The target is a SnoaL-like polyketide cyclase from Actinomycetes: MTLVVDPETFSREWFAAWNAHDIEAVLAADALTRNPDLRFEPVGTYVGARALVLNYRNHKGGLVNEVLIFDGDHIVEGHGTYL

The starting design is a 94-residue minibinder: GDEEIEEIVEEANEELREIIEKAAKHGITIEPLRPYEAKHENGNLIISAVVRITKGGRTRIFSMTIVVPDNASDEEIRDKLEQARDRLEMVAAQ

Folding the sequences together gives this model.
């Protein structure tokens, strides 16, 4: 079993979507209202057999590990740890 | 103290219930497989929850895990829980 998405491209697009605030759903609007300066800075991208680990720093300077588990080219699990 | 941690966890679970209700109005099902719970492990306070999110016929599992030293302030704990809430709102919308 191997990861079918390109890790660098996926990571770049994932952070770009969050940082552009392109998410217009009502739930996302609440988060952006509370944190209008919300920005994520990638620190590292690590590759597993069916997983990406996105290590990033959020707008409050906190370190986050996001483990994304894939089935084919789509995410089935996401495990966020706030350090 | 432990009484303050218990109160903070209950606040986080109330906020989670509010997000679940709001998401349902917009066709997003968020099911708490395990609501927020706190435990002490290896000198850390760990507060975590697990949800299942169904949107558009796709189901995904997300977890939120806060790790702070046992002596972390209430403000630090609440701040990280707010960060986890923001992420949940964003990923549920995707």

The binder's strand 4 pairs with the target strand running from Val76 to Tyr82. Its helix 2 lies across a hydrophobic patch around target Trp18 and meets the charged target residues Arg34, Lys60 and Glu66, while helix 1 reaches target Val26 and Leu27. All structures and binding effects here are computed, not measured, and may be mistaken.

Each candidate is made from and compared with the reference, the best design so far. Residues belong to the binder unless marked as the target's.

## Candidate 1

What does T65I/D79E do? The pair is predicted to be neutral. Ile65 keeps threonine's backbone hydrogen bonds to target Gly80 and Tyr82, which need no particular side chain. Glu79 still touches target Lys60 but lacks the aspartate's salt bridge.

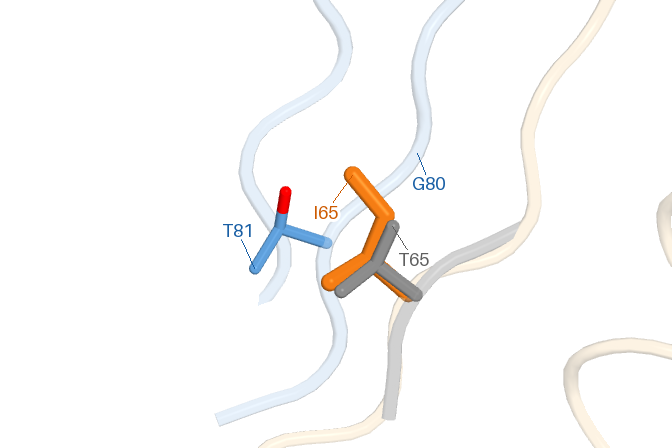
T65I, with the old side chain gray and the new one orange, beside target Gly80 and Thr81 in blue. Dashes in these pictures mark polar contacts in a single prediction; the text follows the consensus of the predictions, so the two can differ.

## Candidate 2

Does Q94I, at the binder's C-terminus, matter? By the score, it changes little. Isoleucine rests against target Trp14, which glutamine only grazes, but Val91 loses contact with target Trp18, perhaps offsetting the gain.

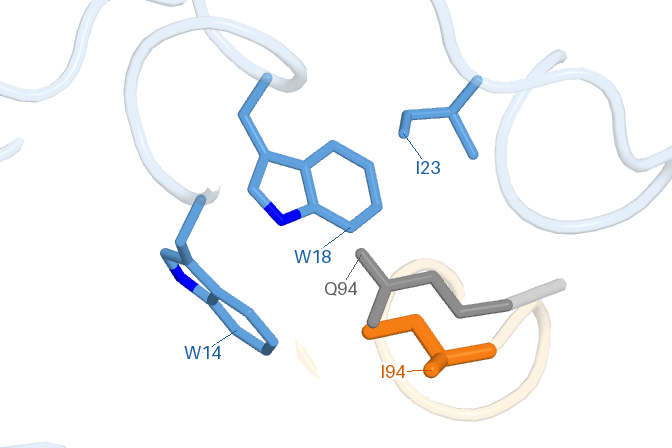
Q94I with target Trp14, Trp18 and Ile23.

## Candidate 3

How does V91I fare in helix 2? The modelled interface holds steady, and the reference stays. Both side chains lie against target Trp18, so the extra carbon seems to add little.

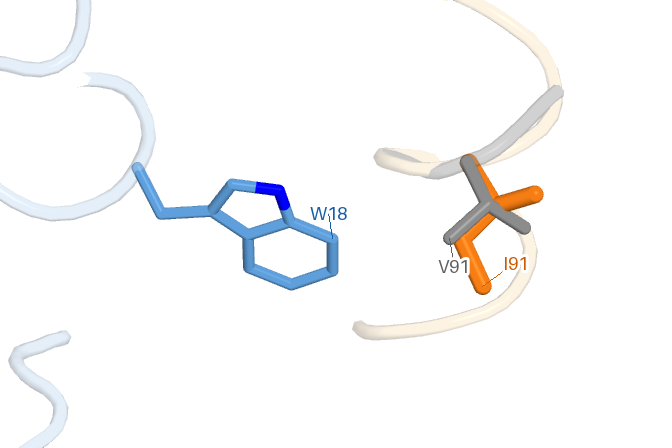
V91I beside target Trp18.

## Candidate 4

What follows from E82D/A84E/M90E/Q94M? The set is predicted to impair binding, and the binder cannot be placed reliably. In the reference, Ala84 contacts target Tyr82 and Met90 contacts target Trp18. Burying carboxylates there is a plausible cost, though no edit is isolated.

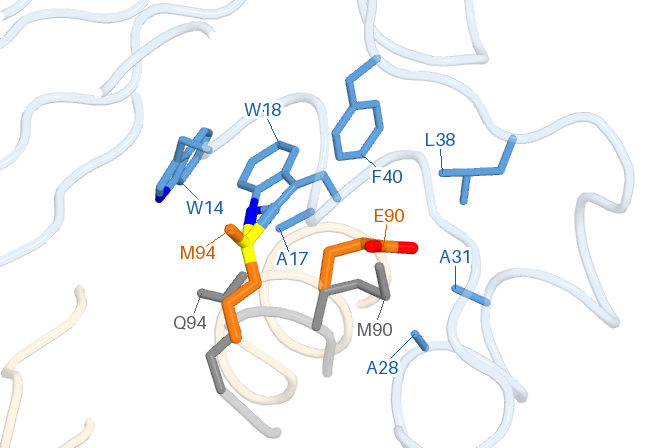
M90E and Q94M with target residues including Trp14, Trp18 and Phe40.

## Candidate 5

What happens with Q83D in helix 2? It is predicted to be beneficial and becomes the reference. Aspartate keeps the hydrogen bond to target Asn58 and the packing against target Tyr82, and turns a simple contact with target Lys60 into a salt bridge. That pairing probably helps, although Glu82 gives up its own bridge to the same lysine.

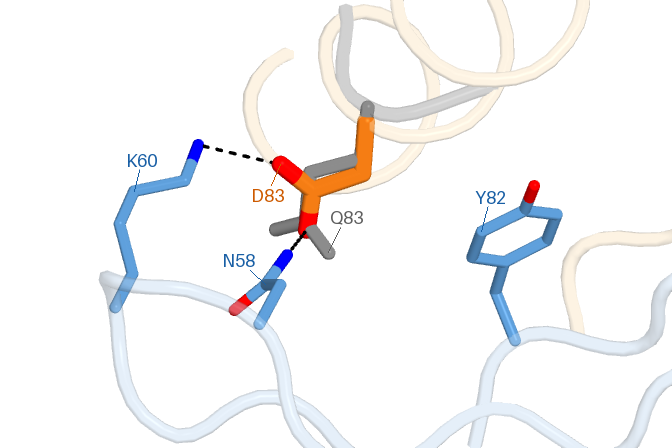
Q83D with target Asn58, Lys60 and Tyr82.

## Candidate 6

How does I66S/K80Q/E82K/Q94S compare? It is far inferior by the score, with no dependable model of the complex. The edits replace Ile66, which leans on target Tyr82, and Lys80 and Gln94, which hydrogen-bond to the target's Leu83 backbone and Trp18. Lys82 may also be repelled by target Lys60, but these effects cannot be separated.

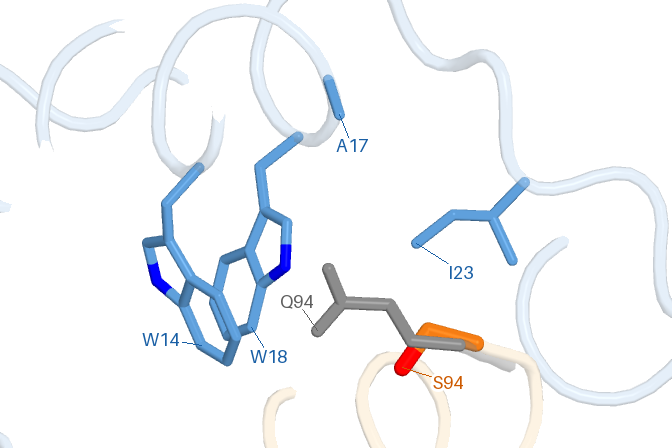
Q94S with target Trp14, Ala17, Trp18 and Ile23.

## Candidate 7

What comes of H26N/R85H/M90L/A93S? The modelled interface improves greatly, and all four edits carry forward. Leu90 keeps methionine's contacts with target Trp18 and Ala28 but reaches target Phe40 in place of target Leu38. His85 removes a positive charge close to target Arg34, Ser93 adds a hydrogen bond to the backbone of target Ala28, and Asn26 stays against target Val26. Better packing, less repulsion and the new bond could each contribute.

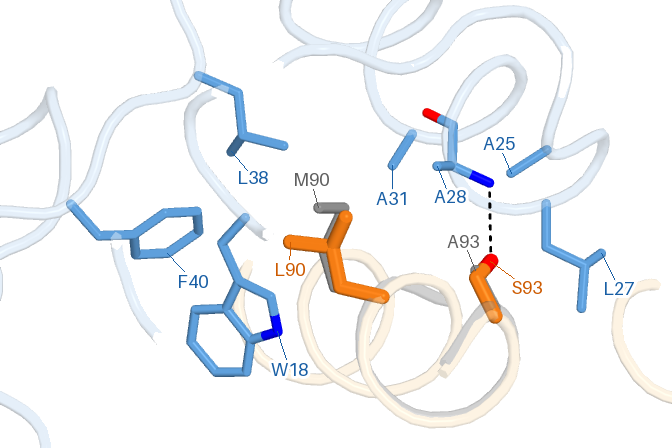
M90L and A93S with target residues including Trp18, Ala28 and Phe40.

## Candidate 8

Where does I61V/A84F/E89A/L90E lead? It is predicted to be strongly deleterious, and the binder's placement becomes uncertain. Ala89 cannot keep the salt bridge to target Arg34, Glu90 brings charge to a hydrophobic site, and Phe84 may crowd target Tyr82. Any of these could be responsible.

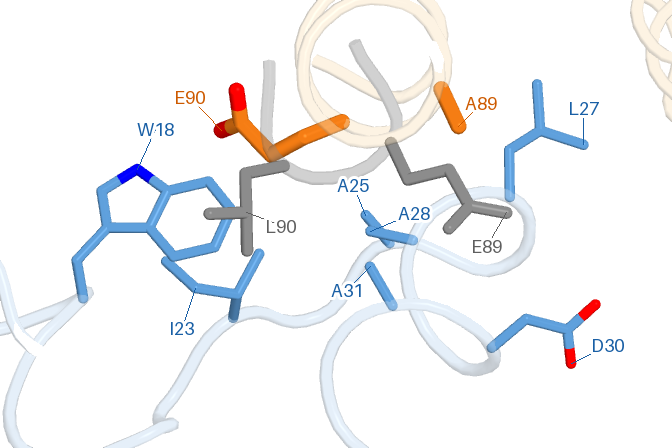
L90E and E89A with target residues including Trp18, Leu27 and Ala28.

## Candidate 9

What is the effect of K22I/V67L? The pair is predicted to improve binding and enters the reference. In helix 1, Ile22 gives up lysine's salt bridge to target Asp30 but stays against target Leu27. In strand 4, Leu67 keeps the backbone pairing and reaches target Leu83. Either hydrophobic contact might account for the gain.

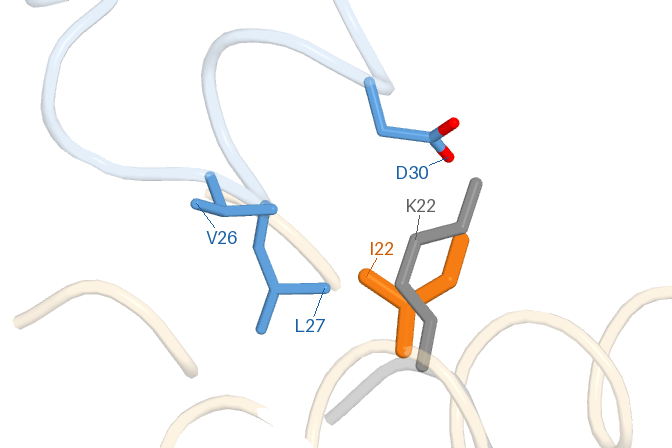
K22I with target Val26, Leu27 and Asp30.

## Candidate 10

What if L90M restores the original residue? The modelled interface deteriorates sharply. Methionine still touches target Trp18 and Ala28 but trades target Phe40 for target Leu38. This lone edit suggests that branched leucine fits the pocket better and supplies at least part of candidate 7's gain.

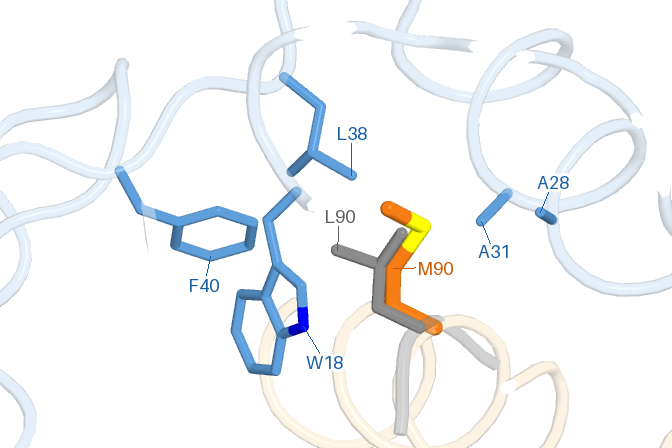
L90M with target Trp18, Ala28, Ala31, Leu38 and Phe40.

## Candidate 11

How does T65E/L67V/E89A/L90E perform? By the score, it is far inferior. Positions 65 and 67 keep their backbone pairing, and Glu65 adds a hydrogen bond to target His79. The likelier costs lie in helix 2, where Ala89 loses the bonds to target Arg34 and Ala31, and Glu90 puts charge against target Trp18 without reaching target Phe40.

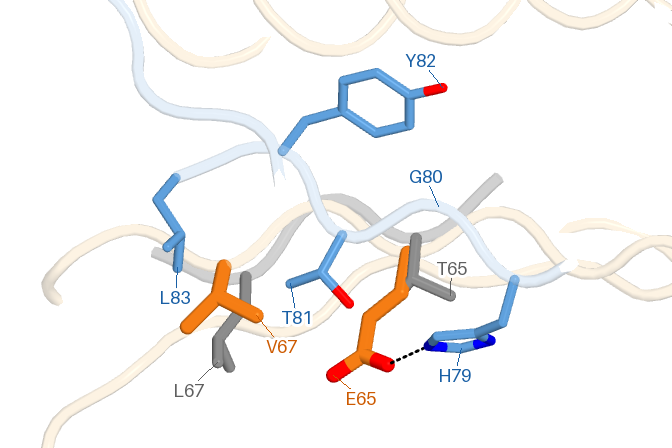
T65E and L67V along the target from His79 to Leu83.

## Candidate 12

What does A92M bring to the end of helix 2? It is predicted to impair binding severely. Methionine settles against target Leu27, which alanine hardly reaches, and no contact is lost. The contacts do not explain this result.

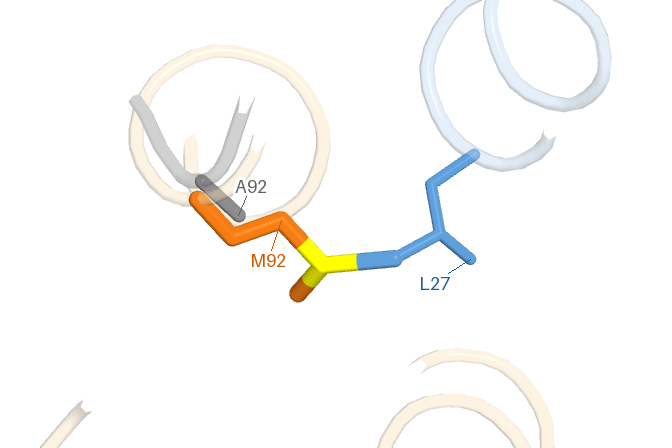
A92M beside target Leu27.

## Candidate 13

How does the design respond to E15G/I28V/V91I/Q94V? The modelled interface deteriorates greatly. Gly15 loses a salt bridge to target Arg34 and may loosen helix 1, while Val94 loses glutamine's contacts with target Trp14 and Trp18. Ile91, neutral earlier, here slips away from target Trp14, and Val28 remains peripheral. The cost cannot be assigned to one edit.

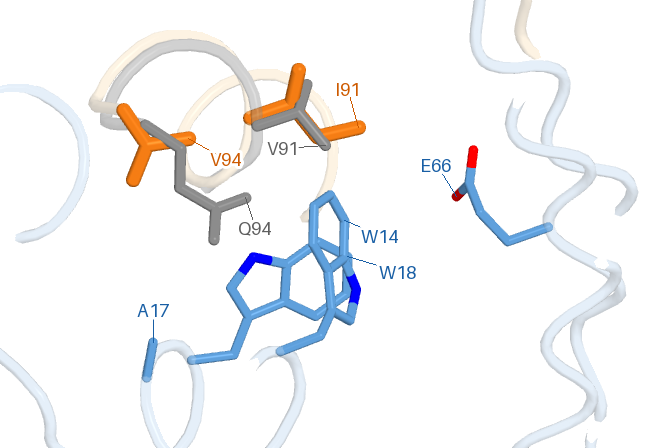
V91I and Q94V with target Trp14, Ala17, Trp18 and Glu66.

## Candidate 14

Does L67I/D79A shift the balance? The pair is predicted to be neutral and is not kept. Ile67 preserves leucine's contacts and adds target Thr81, while Ala79 drops the salt bridge to target Lys60. As in candidate 1, that bridge appears dispensable.

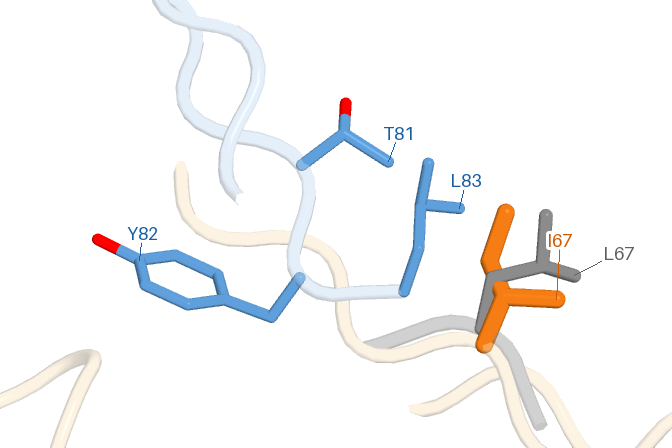
L67I with target Thr81, Tyr82 and Leu83.

## Candidate 15

What results from R58E/M64R in strand 4? These edits are predicted to be highly deleterious. Glu58 loses arginine's hydrogen bond and packing with target His74. Unlike the barely engaged methionine, Arg64 bonds to target Glu66 and Tyr82, but Arg87 loses its bonds to target Glu66 and Gly78. The two arginines may compete for one site.

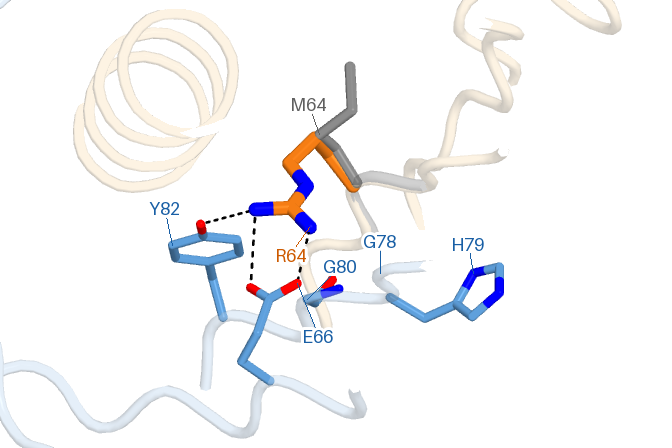
M64R with target residues including Glu66, Gly78 and Tyr82.

## Candidate 16

How does Q94W turn out? It is inferior by the score. Tryptophan spreads over target Phe10, Trp14 and Ala17 but forfeits glutamine's hydrogen bond to target Trp18, and Ser93 loses its bond to target Ala28. Since isoleucine is tolerated here in candidate 2, the ring's bulk may matter more than its hydrophobicity.

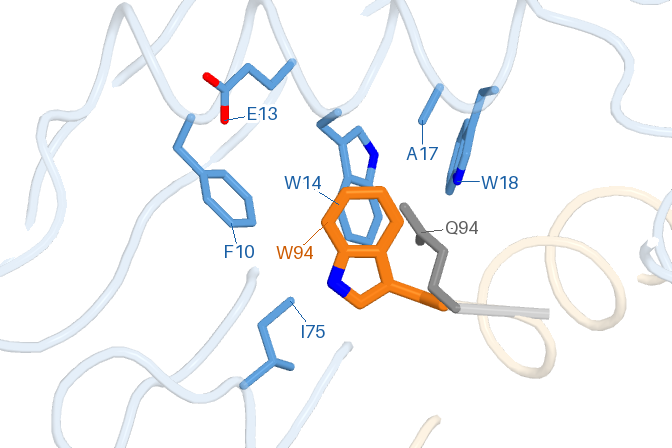
Q94W with target residues including Phe10, Trp14, Ala17 and Trp18.

## What the predictions favor

The best design is candidate 9, far superior to the start by the score and confidently modelled. It carries K22I/H26N/V67L/Q83D/R85H/M90L/A93S.

Its sequence is: GDEEIEEIVEEANEELREIIEIAAKNGITIEPLRPYEAKHENGNLIISAVVRITKGGRTRIFSMTILVPDNASDEEIRDKLEDAHDRLELVASQ

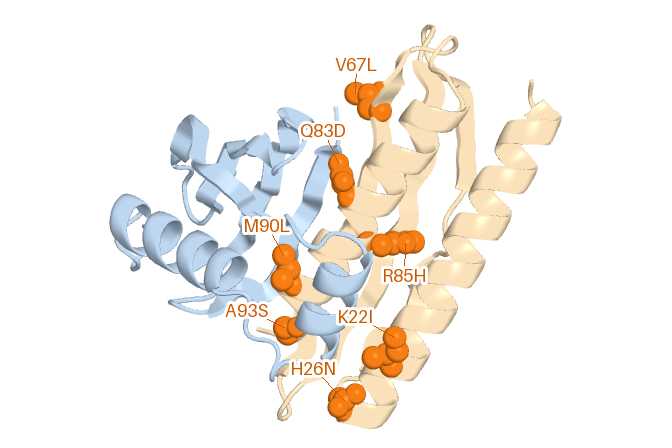
The final complex, with the target pale blue, the binder pale orange and side chains that differ from the start as orange spheres.

The predictions favor a paired strand beside a closely fitted helix. Positions 61, 63, 65 and 67 bond to the target's backbone, with some side-chain freedom at 65 and 67. Aliphatic residues at 22 and 67 appear to suit target Leu27 and Leu83.

In helix 2, the clearest preferences are leucine at 90, against target Trp18, Ala28 and Phe40, and aspartate at 83, beside target Asn58 and Lys60. The favored design also has acids at 86 and 89 for target Arg34, arginine at 87 for target Glu66, and hydrogen-bonding side chains at 58, 93 and 94, though the evidence for these is less direct.

The predictions argue against methionine at 90 or 92 and tryptophan at 94. Combined edits suggest, less firmly, avoiding charge at 90, a positive side chain at 85 and a competing arginine at 64.